# Shaping a minibinder for a DUF488 protein

The target is a DUF488 domain-containing protein from Euryarchaeota.

Target sequence: MKSIYSIGTSEKSAEEFFNLLKESNITKIIDIRRHNTSQLAGFSKKDDLRYFLKEICNAEYEHETSIATPETLLNKYKKDRDWAYYEKEFNKLLRDPSLKTTYNKMLEDKHTICLLCSENKPDKCHRRLILEYIKNNIQDIKIIHLMKK

Starting minibinder: SERRKRRRQEFIAALRRILAKVKAKRKKKKKGGKKKKKKGEKEERLYKLIKRLLKELERKQKKEDKKEKEEED

A model of the two together, with the target as the first chain:
Amino acid sequence: MKSIYSIGTSEKSAEEFFNLLKESNITKIIDIRRHNTSQLAGFSKKDDLRYFLKEICNAEYEHETSIATPETLLNKYKKDRDWAYYEKEFNKLLRDPSLKTTYNKMLEDKHTICLLCSENKPDKCHRRLILEYIKNNIQDIKIIHLMKK
Amino acid sequence: SERRKRRRQEFIAALRRILAKVKAKRKKKKKGGKKKKKKGEKEERLYKLIKRLLKELERKQKKEDKKEKEEED
Repeated sequence: MKSIYSIGTSEKSAEEFFNLLKESNITKIIDIRRHNTSQLAGFSKKDDLRYFLKEICNAEYEHETSIATPETLLNKYKKDRDWAYYEKEFNKLLRDPSLKTTYNKMLEDKHTICLLCSENKPDKCHRRLILEYIKNNIQDIKIIHLMKK
Repeated sequence: SERRKRRRQEFIAALRRILAKVKAKRKKKKKGGKKKKKKGEKEERLYKLIKRLLKELERKQKKEDKKEKEEED
């Protein structure tokens, strides 16, 4: 059974963030943020993150926008924090048959994969919805959300 | 704990290796002129970022070392 991990950049120091990845032997980060060019914690900007991942964790970095939150849904959620609406709309997007290639690519990848987004907790984050969709509809996987202890 | 201290020391060592690479590139660029302004800005940003991270980690380590000594007493 394949394990797929997730992690969020918020509420973590650089030390905490990279130690979580190292402790789980993560070898590839798939960044599912719509926007990855803004500086959030000083280390999460795309060019810096790729560099640190390679040097600290010997891990690869990809940006996968096909499963990132669409701009309009993201902006709406930022304004109203209506998770029920967000969850319903995002789950509809995950059913798009064109995404089967993306899911299979992750499942066939020999790397130890970790999905990356901004939110601290997975509870109200698309990273959880993606992994649960894969588990329930594509292939049984072990879902591991990396959190500070 | 000992595991956390080892992880922190490993992270500090990794940052110091990165810093050495960035310093070497800054020296080479200063001698060679100034054509690659965009790359120079990235390396300078990385240098400052790594220095900041190291300072913070060293501060945390000193604080933890003091706390452990007080608890042993």

Every structure and every effect on binding described here is a computer prediction, not a measurement.

## Charged side chains on both helices

The first variant pairs the binder swaps R8K and L49K, and it ranks lower than the starting design. R8, on helix 1, originally forms a salt bridge with target E15, while L49, on helix 2, rests against target G42 and F52. The variant has no reliable placement on the target. Lysine has less reach than arginine and brings charge to a nonpolar contact at position 49, so either swap could be responsible.

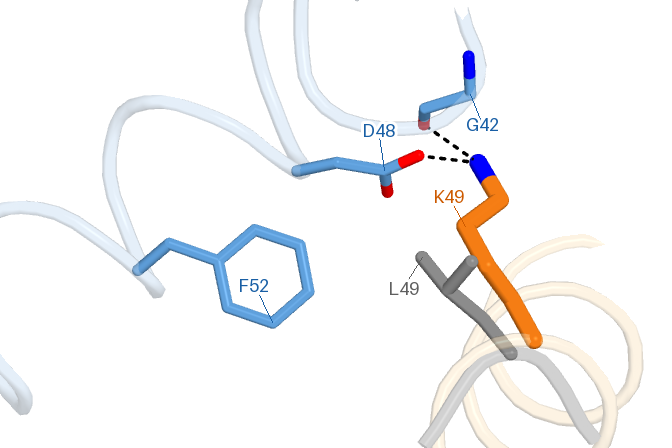
L49K near target G42, D48 and F52, with the old side chain in gray, the new one in orange and target residues in blue. These views use one predicted model apiece and draw its polar contacts as dashes; some don't hold up in repeat predictions, and the text doesn't count them.

With R8N alone, predicted affinity decreases, and the binding mode is again uncertain. Asparagine is short and neutral, so it probably cannot replace either arginine's packing against target E15 or its salt bridge.

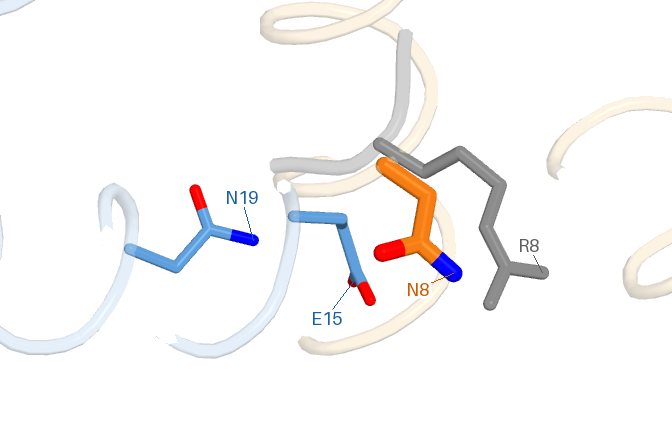
R8N beside target E15 and N19.

R45Y is also inferior by the score. Binder R45 pairs with target D48 but lies close to the like charge of target K45. Tyrosine removes both the attraction and the repulsion, and no dependable complex emerges, which suggests that the salt bridge is worth its awkward neighbor.

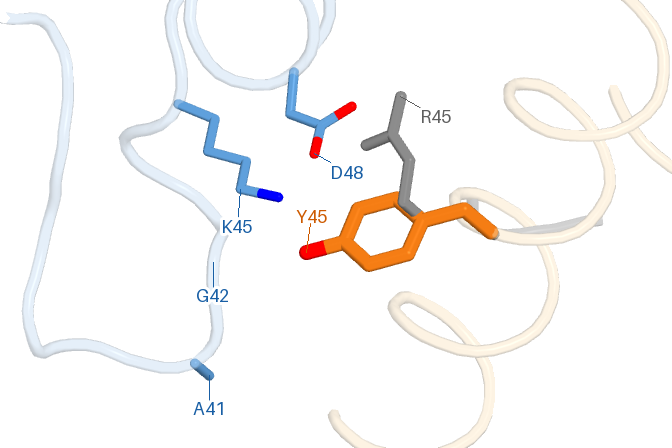
R45Y with target A41, G42, K45 and D48.

## The inner face of helix 1

Swapping R7M and A14T together increases predicted affinity. Where binder R7 lay against target N19, methionine reaches E23 as well, and binder R3 gains a salt bridge to that glutamate. Binder A14 only grazed target I56, whereas the larger threonine settles against it. Either swap could account for the gain, and both are carried into the parent sequence, the best design so far and the base for the next variant.

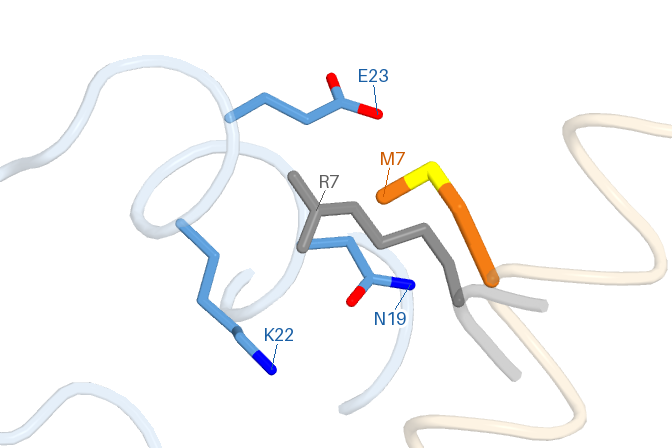
R7M next to target N19, K22 and E23.

The variant with F11N, T14R, L15E and V22G ranks far lower. In the parent sequence, F11 nestles among target A14, E15, F18 and I56. Binder T14 and, more faintly, L15 also meet I56, and V22 touches target Y51. Polar side chains and a glycine strip much of the nonpolar surface from this face, a likely reason the variant cannot be placed with confidence.

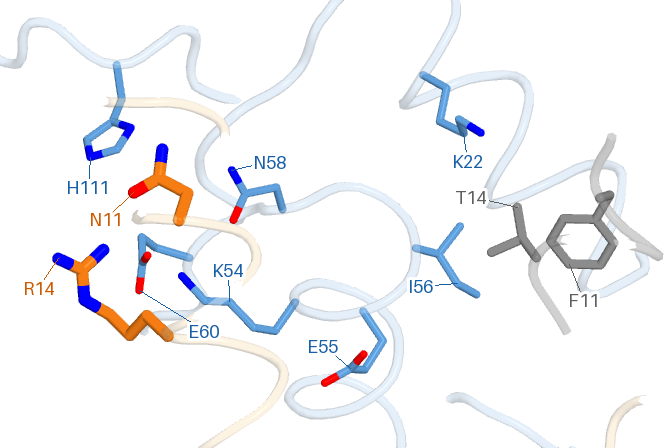
F11N and T14R, laid onto the earlier design's pose, with target residues including K22, E55 and I56.

## Around the target's aromatic patch

L53W is superior by the score and joins the parent sequence. Leucine here touched only target A14. Tryptophan keeps that contact and extends to target F43 and F52, so its broad ring appears to cover hydrophobic surface that leucine could not reach.

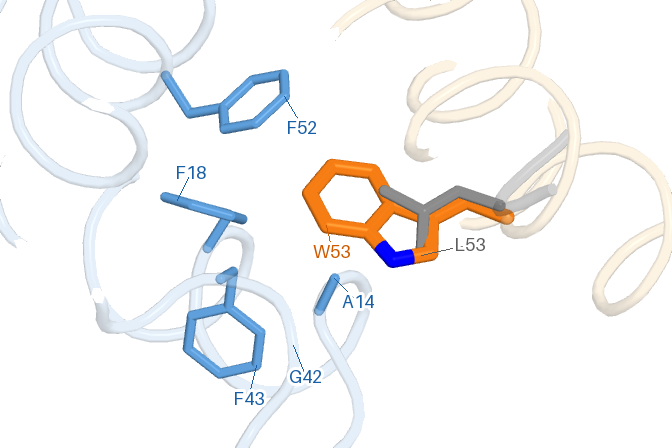
L53W among target A14, F18, G42, F43 and F52.

Combining F11Y with I50E sharply decreases predicted affinity, leaving no well-defined complex. Tyrosine adds a hydroxyl where binder F11 fits against target F18 and I56, and glutamate puts a charge where binder I50 meets target F52. Burying polar groups without partners is costly, though the blame cannot be divided between these swaps.

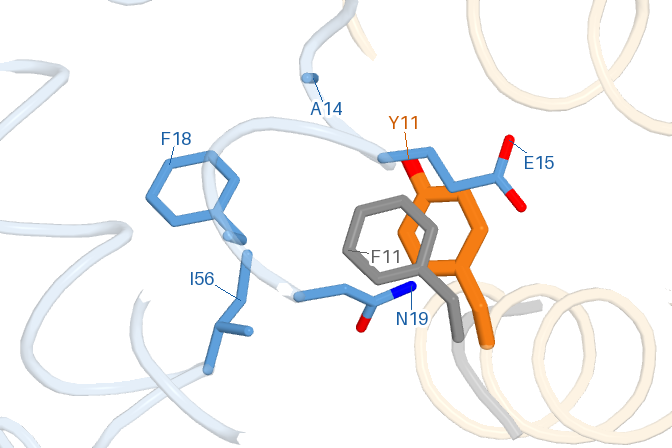
F11Y, laid onto the earlier design's pose, with target A14, E15, F18, N19 and I56.

I18V leaves the ranking about level and is not kept. Valine is one carbon smaller but still reaches target Y51 and E55. Elsewhere, binder V22 and L46 pick up contacts with target Y51 and D48, respectively, while R8 loses its packing against target E15.

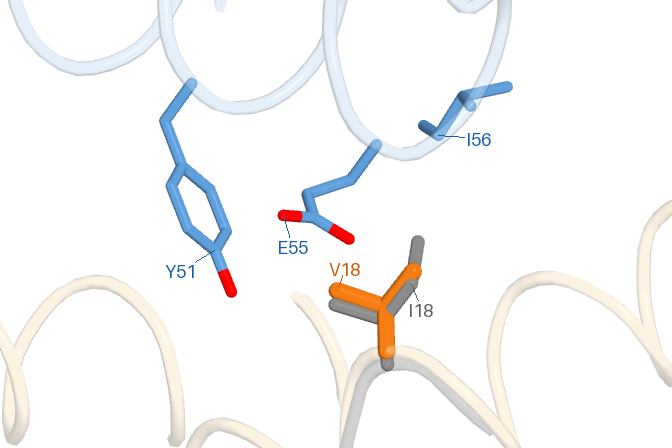
I18V facing target Y51, E55 and I56.

A variant carrying F11Y, R45Q, L49N and W53V is far inferior by the score, and its position on the target is unresolved. Glutamine cannot form the salt bridge to target D48, asparagine is a polar partner for target F52, and valine lacks tryptophan's reach across the aromatic patch. Any of these, or the added hydroxyl at binder position 11, may contribute.

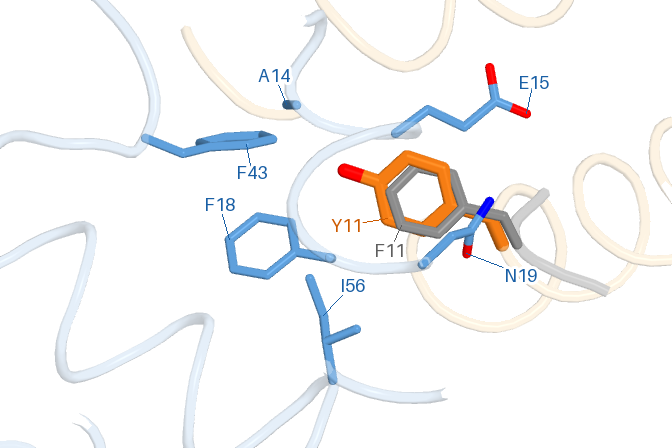
F11Y with target A14, E15, F18, N19, F43 and I56.

When I18V is paired with R26M, predicted affinity is essentially unchanged, and the parent sequence stays. Valine again holds target Y51 and E55, while neither side chain at binder position 26 engages the target consistently. New contacts from binder V22, K42 and L46 to target Y51, D47 and D48, respectively, bring no evident benefit.

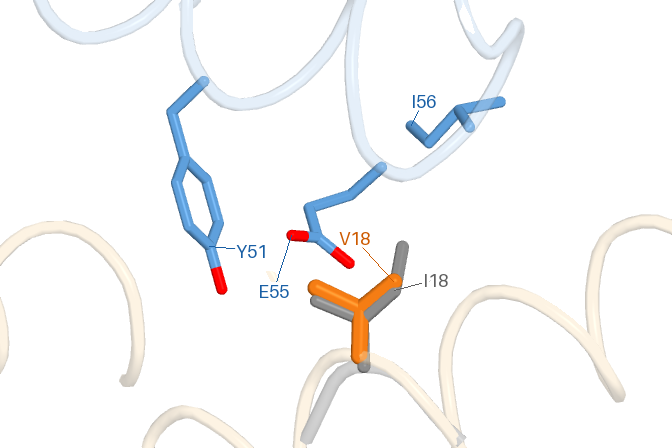
I18V alongside target Y51, E55 and I56.

Together, M7H, R8Y, F11H and L46V rank far lower and yield no trustworthy binding mode. The variant gives up the methionine against target N19 and E23, and the arginine paired with target E15. It also puts a more polar ring by target F18 and shortens the side chain that met target Y51 and F52. Several losses probably add up.

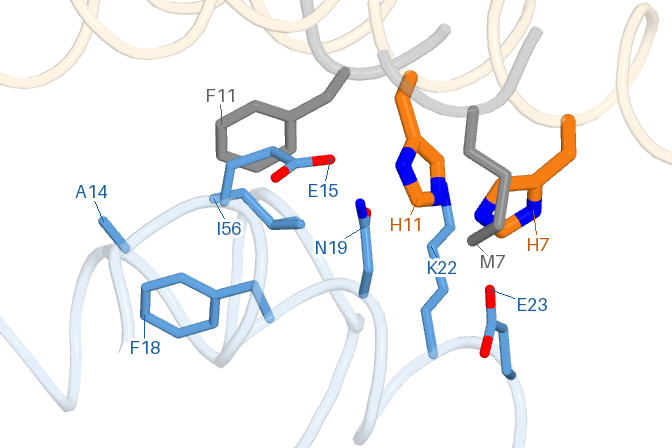
F11H and M7H near target residues including E15, F18, N19, E23 and I56.

G32K with I50L roughly ties the parent sequence and is set aside. Binder position 32 is in a loop with no stable target contact before or after. Leucine at position 50 preserves the contact with target F52, although neighboring L49 loses its own. The site seems to accept a similar hydrophobic side chain.

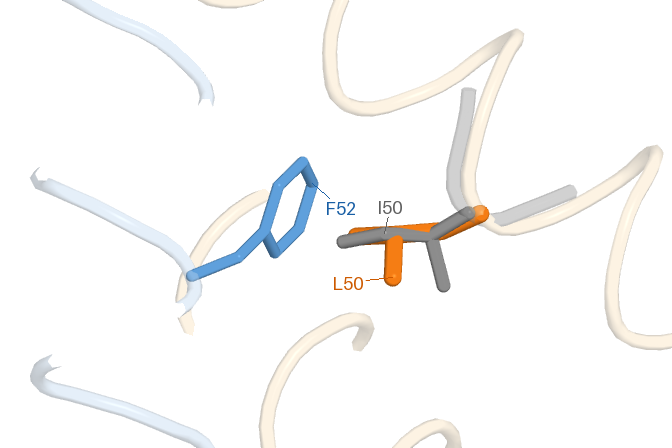
I50L against target F52.

## The rim and the outlying positions

With I18V, K42F, L57A and K63E, predicted affinity increases, and all four swaps enter the parent sequence. Binder K42 only brushed target D47, but phenylalanine lies against D47, D48 and Y51. V18 keeps its partners, A57 largely gives up leucine's contact with target E15, and position 63 stays off the interface. Binder V22, R45 and L46 gain packing, while F11 loses touch with target A14. The new ring is a plausible source of the gain, since I18V was neutral alone, but no variant isolates it.

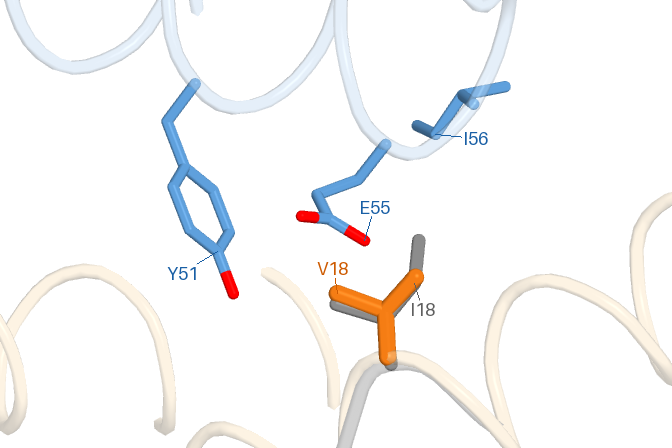
I18V with target Y51, E55 and I56.

K23L plus G40A makes little difference by the score, and neither is retained. These binder positions have no lasting target contact in either form. Binder V22 and F42 both slip away from target Y51 without a clear penalty, a caution against crediting any single contact.

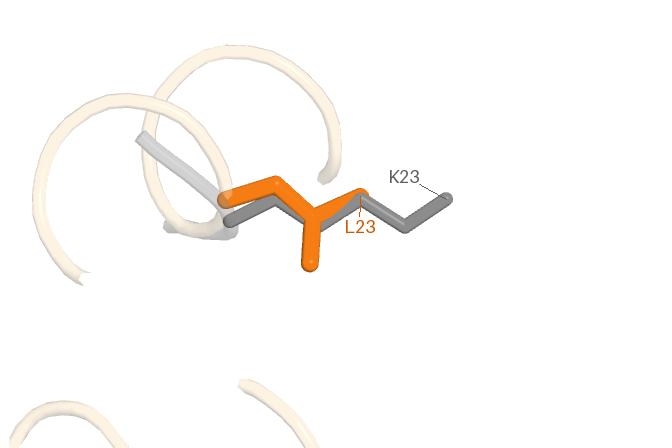
K23L, with no target residue close enough to draw.

T14W ranks lower. Tryptophan keeps threonine's contact with target I56 and adds target K22, and binder F11 regains target A14. The contacts therefore do not explain the drop. One possibility is that a site that accommodates threonine fits so large a ring less comfortably.

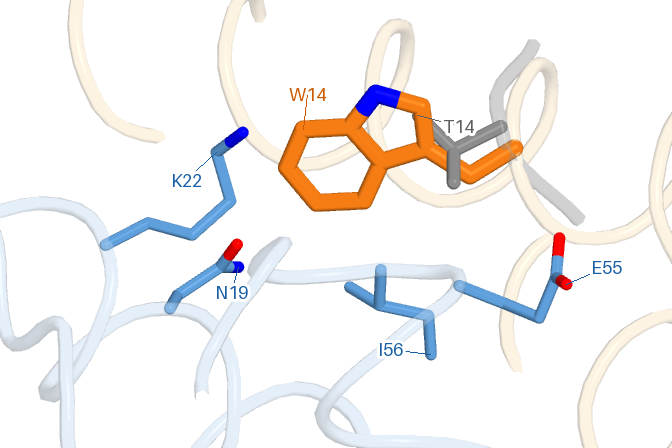
T14W near target N19, K22, E55 and I56.

The set R17A, W53F, A57E and K60E is inferior to the parent sequence by the score. Alanine loses R17's salt bridge to target E55 and its hydrogen bond to that residue's backbone. F53 stays on the aromatic patch but trades target F18 for G42. Binder E57 places a negative charge beside target E15, which loses its salt bridge and packing with binder R8, and E60 drops lysine's faint contact with target S13 and E15. Poorer charge pairing is a reasonable explanation, though the smaller ring may matter too.

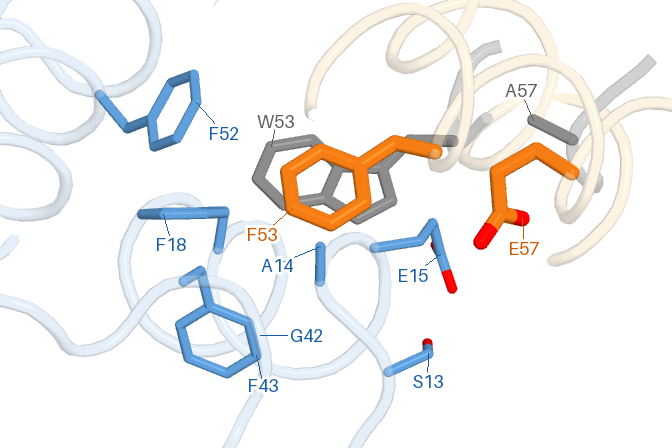
W53F and A57E with target residues including E15, F18, G42, F43 and F52.

Predicted affinity holds about steady with K28R and K36D, so the parent sequence is unchanged. Binder position 28 is on helix 1 and position 36 is in the loop, and neither makes a persistent target contact before or after the swap.

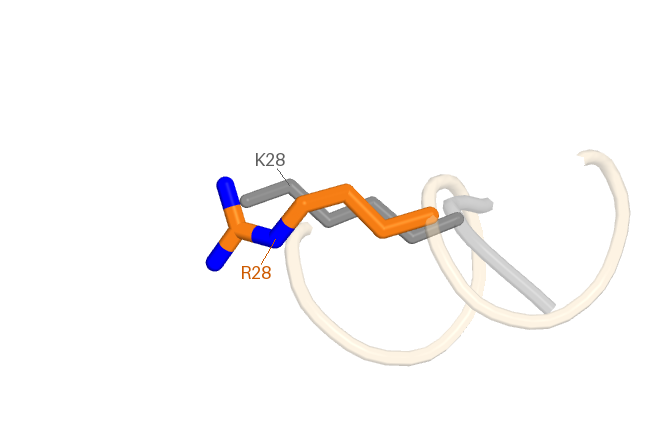
K28R, with no target residue near enough to show.

## The whole interface

The best design overall carries R7M, A14T, I18V, K42F, L53W, L57A and K63E. It ranks far higher than the start, and its interface is predicted with confidence.

Final minibinder: SERRKRMRQEFIATLRRVLAKVKAKRKKKKKGGKKKKKKGEFEERLYKLIKRWLKEAERKQKEEDKKEKEEED

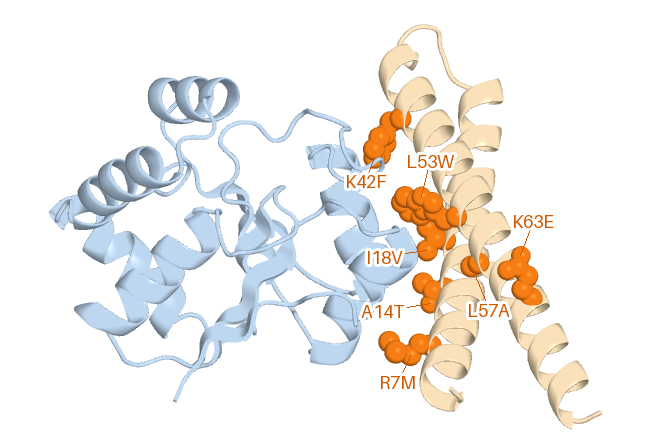
The final complex, with the target in pale blue, the binder in pale orange and side chains that differ from the start as orange spheres.

The predictions favor a binder that covers the target's F18, F43, Y51, F52 and I56 with mostly nonpolar side chains. On the binder, that means tryptophan at 53, the one gain traced to a single swap, along with phenylalanine at 11, leucines at 46 and 49, and isoleucine or leucine at 50. Position 18 takes isoleucine or valine, and position 14 does better with threonine than with tryptophan. Methionine at 7 and phenylalanine at 42 extend the packing, although each arrives in company with other swaps.

Around this core, the favored designs meet the target's acidic residues with positive charge: binder R3 with target E23, R8 with E15, R17 and K21 with E55, and R45 with D48. The predictions argue against removing R8 or R45 and, on the evidence of combined swaps, against polar groups in the hydrophobic core or a negative charge beside target E15. Swaps at binder positions that do not touch the target make little difference.